Researcher: The target is sporulation protein YqfC from Sporosarcina: MKKLFALHPSITIDEFNSVRITGNYQLTTLTEQSVSLQTDDYALTIRGEDVTVLELTEQHVYISIIELTEVSIRHKPAEEKLYES

The starting nanobody is: QLQLVESGGGLVQAGGSLRLSCTASGFDQVMGWFRQGPGKEREFVASIISAEGITNYADSVKGRFTISRDNAKNTLYLQMNSLKSEDTAVYYCAAGVLLRTLKPEKTSDYDYWGKGTRVTVSS

In silico complex, binder last:
Amino acid sequence: MKKLFALHPSITIDEFNSVRITGNYQLTTLTEQSVSLQTDDYALTIRGEDVTVLELTEQHVYISIIELTEVSIRHKPAEEKLYES
Amino acid sequence: QLQLVESGGGLVQAGGSLRLSCTASGFDQVMGWFRQGPGKEREFVASIISAEGITNYADSVKGRFTISRDNAKNTLYLQMNSLKSEDTAVYYCAAGVLLRTLKPEKTSDYDYWGKGTRVTVSS
Repeated sequence: MKKLFALHPSITIDEFNSVRITGNYQLTTLTEQSVSLQTDDYALTIRGEDVTVLELTEQHVYISIIELTEVSIRHKPAEEKLYES
Repeated sequence: QLQLVESGGGLVQAGGSLRLSCTASGFDQVMGWFRQGPGKEREFVASIISAEGITNYADSVKGRFTISRDNAKNTLYLQMNSLKSEDTAVYYCAAGVLLRTLKPEKTSDYDYWGKGTRVTVSS
């Protein structure tokens, strides 16, 4: 129970200008127009203008976006799960 | 709030080692080292993104220099081994509040700068 908030990762989009992700994650790309990251089960891509990471800790990331154009959430293929072994 | 203080510079013979330190007053997601040789532009040396420990190095220092950070002391380090005469420069500590790239190698990626510490590598 003491580690359960890390067991239920979350994605929160606030006012279409910020995104907060909690739980295990890994940033994979970051440009001024795009950020991509992975959680245990999902790959996430966010696109817009002036994409900026405002907070980055082991347990969460907080991202600012001007003119959000896309949020894509994709369940990861089974082969990526085998890669983690 | 804005203070970065470098130390550890000096005169060292080629092939030698030196460790630079940068004491910060409390920040930030991105820390880096830059250097400026005589008559040259300031160039990127190394960066570290604290939360993930992601490091980047200029090609000219890969395998010889190591960036690290002691978060409890708010201190950034640059371990410089196998020093060459072309490493002679003033070394600057830099900090960025905002992260816009996983390879923050441009001076525009950083908001605060120290005054520098001089490293001279003699042959």

Modeller: Every structure and binding outcome here is a computed prediction, and none is an experimental measurement.

Researcher: Numbering each chain sequentially, what happens with proline in place of the binder's Ala51 and tyrosine in place of its Arg100?

Modeller: Predicted affinity falls, so the start remains our reference, the best design so far. Ala51 rests against target Leu56 and Thr57, while Arg100 forms a salt bridge with target Asp50 and a hydrogen bond with Thr52. The candidate has no reliable bound arrangement. Losing the positive charge may matter, but so may proline's backbone constraint.

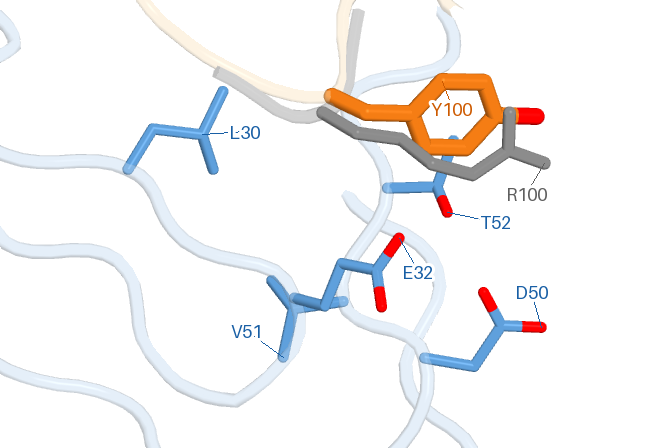
Tyrosine (orange) in place of binder Arg100 (gray), overlaid on the reference pose near target Glu32, Asp50 and Thr52 (blue). Throughout, dashed lines are the polar contacts of just the one model drawn; the discussion ignores those that don't recur across predictions.

Researcher: What about phenylalanine in place of binder Gln29, with histidine in place of Leu102?

Modeller: The pair is expected to hurt. Gln29 hydrogen-bonds to the target backbone at Val53, Leu54 and Leu56, and Leu102 lies along the target strand from Leu27 to Leu30. This candidate cannot be placed with confidence. Phenylalanine's ring cannot make those hydrogen bonds, though either replacement could be responsible.

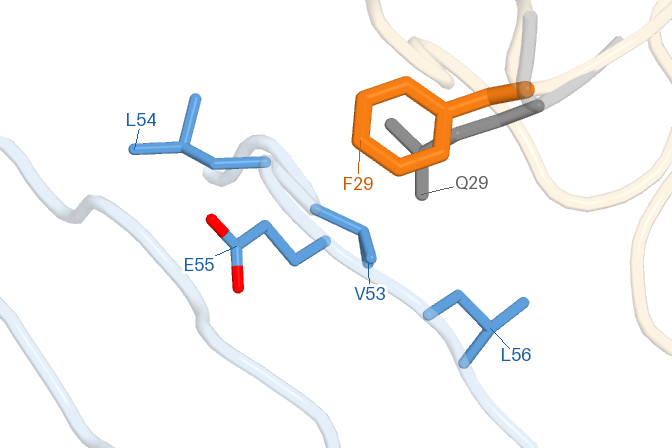
Phenylalanine in place of binder Gln29, overlaid on the reference pose beside target Val53 through Leu56.

Researcher: And asparagine in place of binder Gln29, with arginine in place of Leu98?

Modeller: Predicted binding is stronger, and this becomes the reference. Asn29 keeps the hydrogen bonds to the backbone of target Leu54 and Leu56, giving up contact with Val53 and Glu55. Arg98 touches target Thr52, whereas leucine also reaches Leu54. The shorter amide may fit better, but the contacts neither explain the gain nor assign the credit.

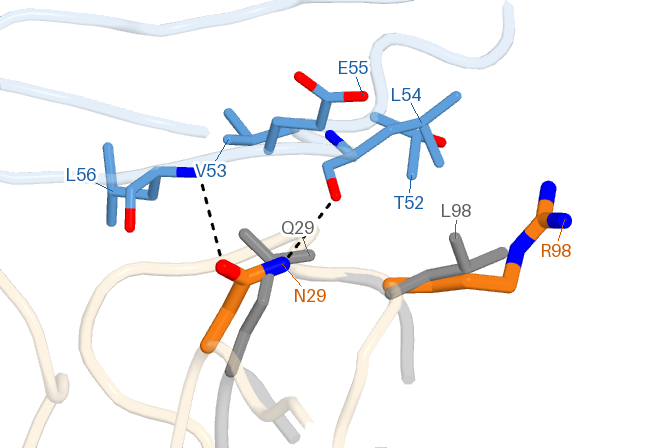
Asparagine in place of binder Gln29 and arginine in place of Leu98, beside target Thr52 through Leu56.

Researcher: From there, how does the binder fare with tryptophan in place of Arg100 and valine in place of Leu102?

Modeller: Predicted affinity falls sharply. In the reference, Arg100 pairs with target Asp50 and Leu102 touches target Thr29 and Leu30; the candidate's placement is uncertain. Tryptophan lacks the charge and valine has less reach, so both may contribute.

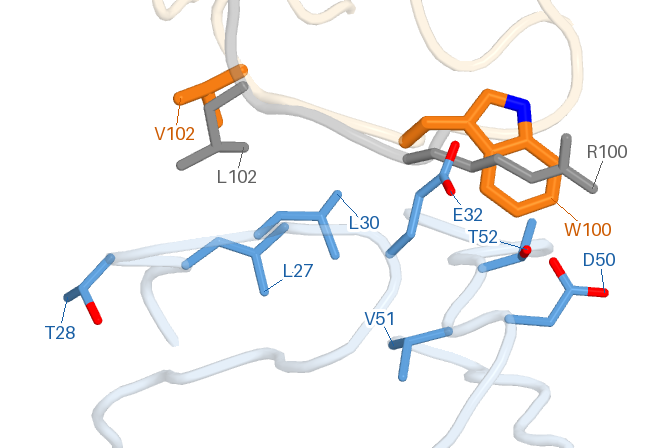
Tryptophan in place of binder Arg100 and valine in place of Leu102, overlaid on the reference pose near target Leu30, Asp50 and Thr52.

Researcher: Suppose the binder has tryptophan in place of Asn29 and valine in place of Arg100.

Modeller: That is predicted to be very damaging, and no dependable complex emerges. It removes both the amide that bonds to the target backbone and the charge facing target Asp50, plausibly releasing two anchors at once.

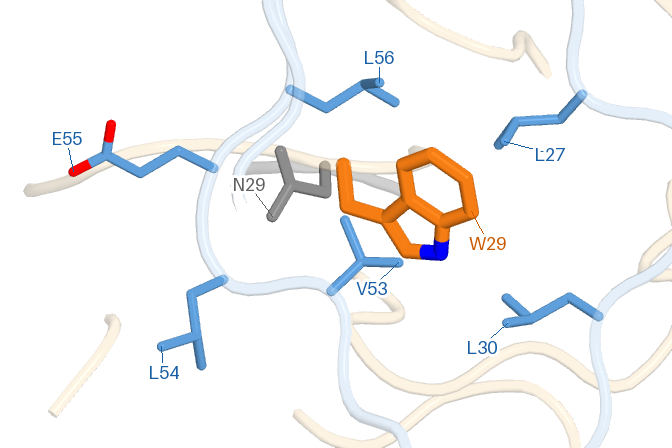
Tryptophan in place of binder Asn29, with target Leu27, Leu30 and Val53 through Leu56.

Researcher: What does glutamine in place of both Arg100 and Leu102 do for the binder?

Modeller: Predicted binding is much weaker, with no trustworthy placement. Glutamine can hydrogen-bond, but cannot reproduce the salt bridge to target Asp50, and probably suits target Leu30 less well than leucine does.

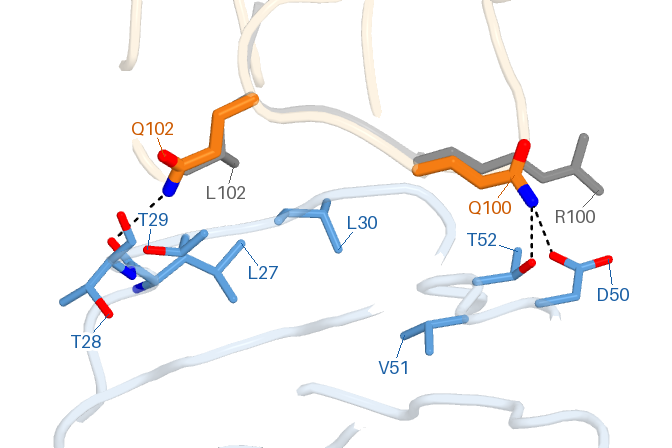
Glutamine in place of binder Arg100 and Leu102, with target Leu27 through Leu30 and Asp50 through Thr52.

Researcher: How about tryptophan in place of binder Leu99 and phenylalanine in place of Arg100?

Modeller: These are expected to hurt badly. Leu99 nestles against target Leu30 and Val53, its backbone hydrogen-bonding to that of Val53. The candidate's binding mode is unresolved. A bulky ring might disturb that pairing, although the lost arginine could suffice.

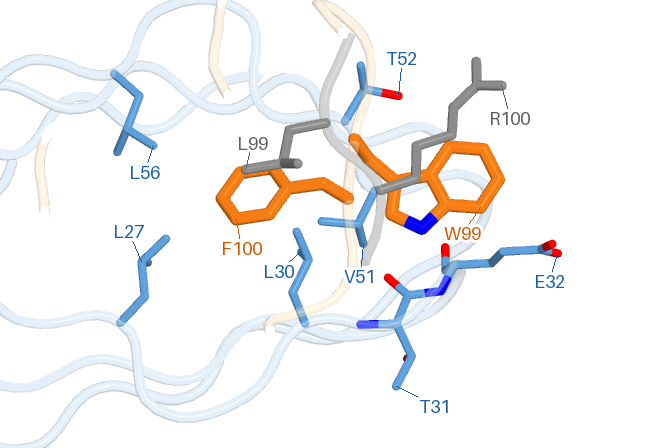
Tryptophan in place of binder Leu99 and phenylalanine in place of Arg100, with target Leu30, Glu32 and Thr52.

Researcher: And histidine in place of binder Asn29, alone?

Modeller: It is predicted to be harmful. Histidine keeps the hydrogen bond to target Leu54 and leans on Leu54 and Glu55, but loses the bond to Leu56. The added packing apparently cannot make up for an amide that bonds to both backbone sites.

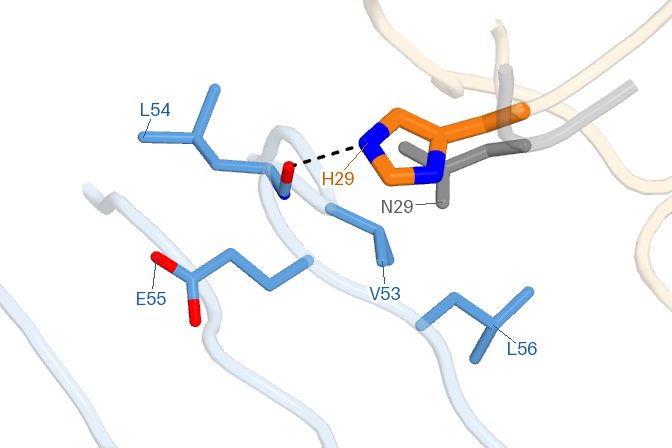
Histidine in place of binder Asn29, beside target Val53 through Leu56.

Researcher: What follows from aspartate in place of binder Asn29 and glycine in place of Arg98?

Modeller: Predicted affinity falls. Asp29 loses both hydrogen bonds and only grazes target Leu56, while Gly98 hardly reaches target Thr52 and Val53. Aspartate resembles asparagine in shape but lacks its hydrogen-bond donor, a likely cause alongside the packing lost with glycine.

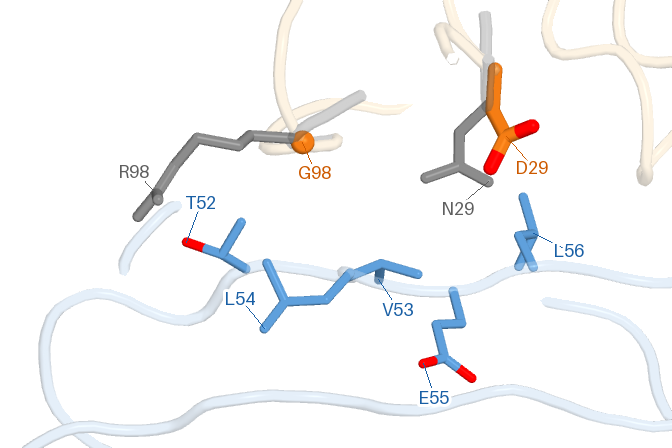
Aspartate in place of binder Asn29 and glycine in place of Arg98, beside target Thr52 through Leu56.

Researcher: Consider tryptophan in place of binder Asn29, with aspartate in place of Leu102.

Modeller: Predicted binding is weaker. Trp29 contacts target Leu54 and Leu56 without the former hydrogen bonds, and binder Leu99 loses its packing against target Val53. Asp102 stays against target Thr29 and Leu30 and adds hydrogen bonds to the Leu30 backbone, while binder Glu52 gains contact with target Gln26 and Leu27. The losses seem to outweigh these gains.

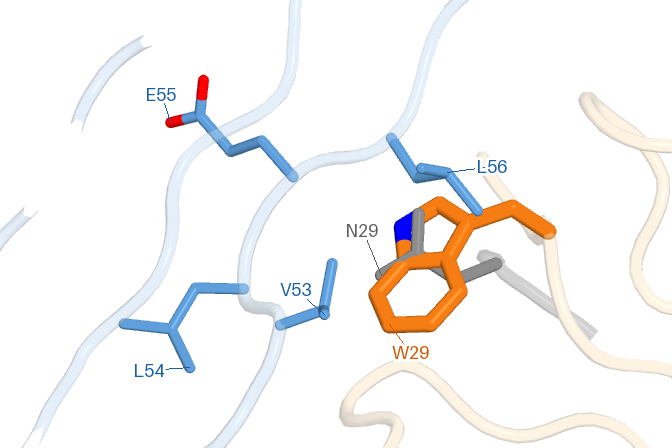
Tryptophan in place of binder Asn29, beside target Val53 through Leu56.

Researcher: What about phenylalanine in place of binder Glu52 and lysine in place of Arg98?

Modeller: The pair is predicted to be advantageous, and joins Asn29 in the reference. Where Glu52 touches target Tyr25, Phe52 also reaches Leu56 and Glu58. Lys98 keeps the contact with target Thr52. Binder Arg100 picks up target Glu32, while binder Leu99 stops packing against target Val53. The ring's broader coverage may help, but its effect is not isolated.

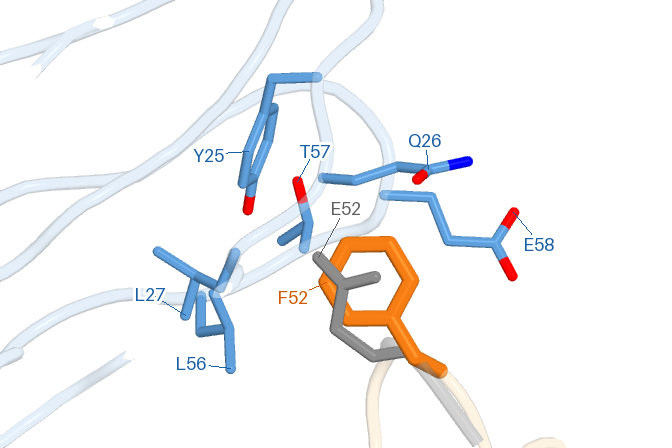
Phenylalanine in place of binder Glu52, near target Tyr25, Leu56 and Glu58.

Researcher: How does asparagine in place of binder Lys98 compare?

Modeller: It is expected to hurt. Both side chains touch target Thr52, so the contacts leave the difference unexplained.

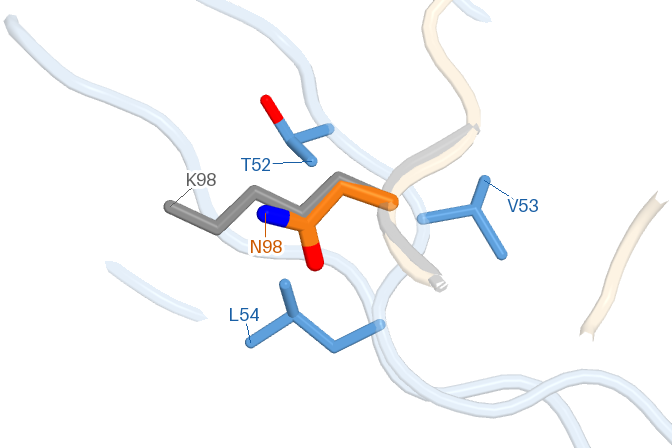
Asparagine in place of binder Lys98, beside target Thr52, Val53 and Leu54.

Researcher: And glutamine in place of that same Lys98?

Modeller: Predicted affinity falls here too, so lysine stays. Glutamine touches target Leu54 as well as Thr52, but binder Arg100 loses contact with target Glu32. Both amides are neutral and shorter than lysine, suggesting that charge or reach matters near this rather acidic surface.

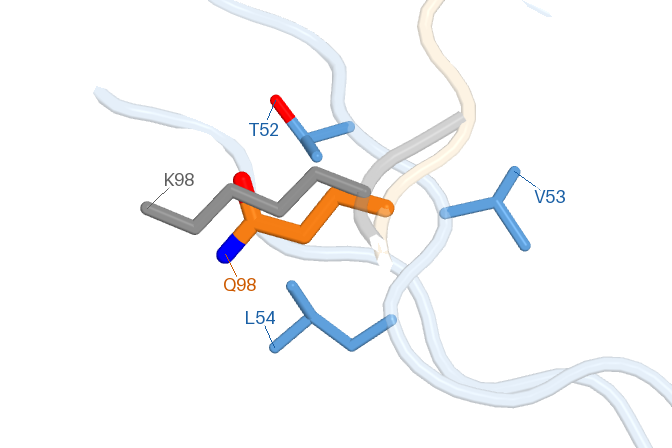
Glutamine in place of binder Lys98, beside target Thr52, Val53 and Leu54.

Researcher: What happens with tyrosine in place of binder Ile49 and lysine in place of Ala51?

Modeller: That is predicted to be severely harmful. Tyr49 settles against target Leu56, which isoleucine only brushes, and binder Leu102 gains target Leu27. However, Lys51 loses alanine's contact with target Leu56, keeping only Thr57. Position 51 may need a small residue, though tyrosine could share the blame.

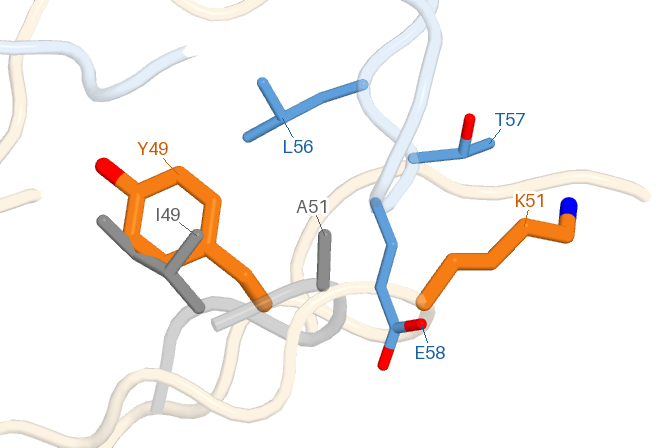
Tyrosine in place of binder Ile49 and lysine in place of Ala51, near target Leu56, Thr57 and Glu58.

Researcher: And phenylalanine in place of binder Asn29, with arginine in place of Ala51?

Modeller: Predicted binding is far weaker, and the candidate finds no convincing position. Phenylalanine cannot supply asparagine's hydrogen bonds, and arginine may be too large for alanine's spot against target Leu56 and Thr57.

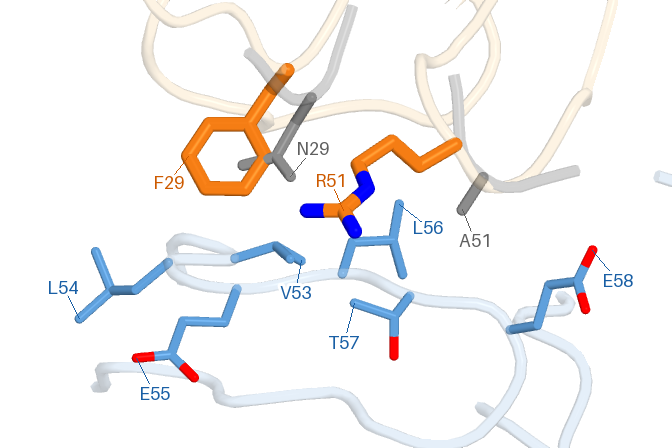
Phenylalanine in place of binder Asn29 and arginine in place of Ala51, with target Val53 through Glu58.

Researcher: What does serine in place of binder Asp28 do?

Modeller: It is predicted to be harmless but brings no clear gain, so the reference stands. Neither residue contacts the target consistently. Binder Phe52 slips away from target Leu56, at little apparent cost.

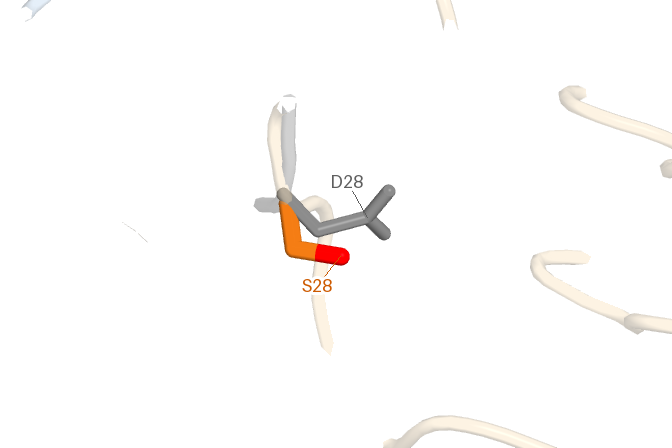
Serine in place of binder Asp28, with no target residue near enough to show.

Researcher: And glutamine in place of binder Phe52?

Modeller: Predicted affinity rises, making this the reference. Gln52 gives up target Glu58 but keeps Tyr25 and Leu56 and adds packing against Gln26 and Leu27. It hydrogen-bonds to the target backbone at Tyr25 and Leu27, and to Gln26 through both its side chain and backbone. Binder Asn29 also gains packing against target Leu56, and binder Leu102 against target Leu27 and Thr28. The amide probably satisfies polar groups that a ring can only cover.

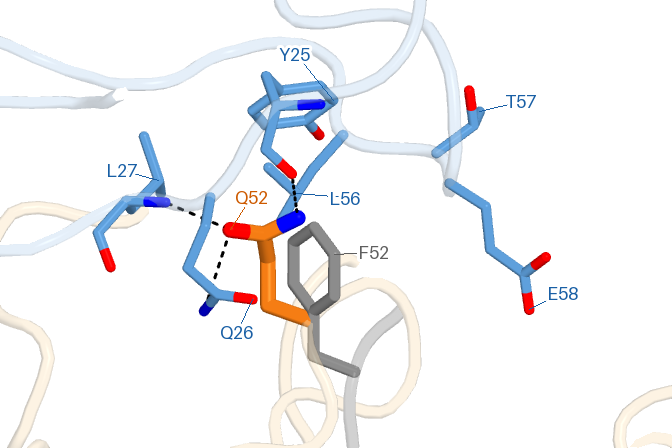
Glutamine in place of binder Phe52, near target Tyr25 through Leu27 and Leu56 through Glu58.

Researcher: Which design is best overall?

Modeller: The one with asparagine in place of Gln29, glutamine in place of Glu52 and lysine in place of Leu98. Its modelled interface is confident, and predicted binding is far stronger than at the start. Its sequence is: QLQLVESGGGLVQAGGSLRLSCTASGFDNVMGWFRQGPGKEREFVASIISAQGITNYADSVKGRFTISRDNAKNTLYLQMNSLKSEDTAVYYCAAGVKLRTLKPEKTSDYDYWGKGTRVTVSS

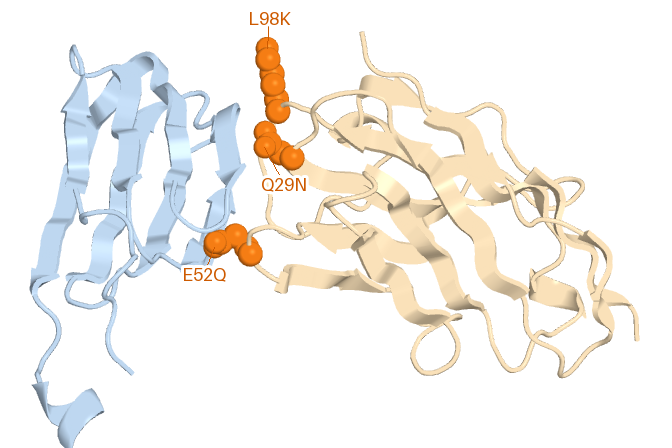
The final complex, with the target pale blue, the binder pale orange and side chains that differ from the start as orange spheres.

Researcher: So what does this target want from a binder?

Modeller: The predictions favor amides that hydrogen-bond to its backbone: binder Asn29 for target Leu54 and Leu56, and binder Gln52 for target Tyr25 and Leu27. At binder position 98, beside target Thr52, they prefer lysine to either amide.

They also favor keeping the binder's positive Arg100 against target Asp50, its small Ala51 against target Leu56 and Thr57, and its hydrophobic Leu99 and Leu102 around target Leu30. Those preferences are less certain, because they rest on paired replacements. In the binder, the changes to avoid are rings or a negative charge at 29, proline or long basic side chains at 51, and loss of Arg100, since every candidate without it lacks a reliable predicted complex.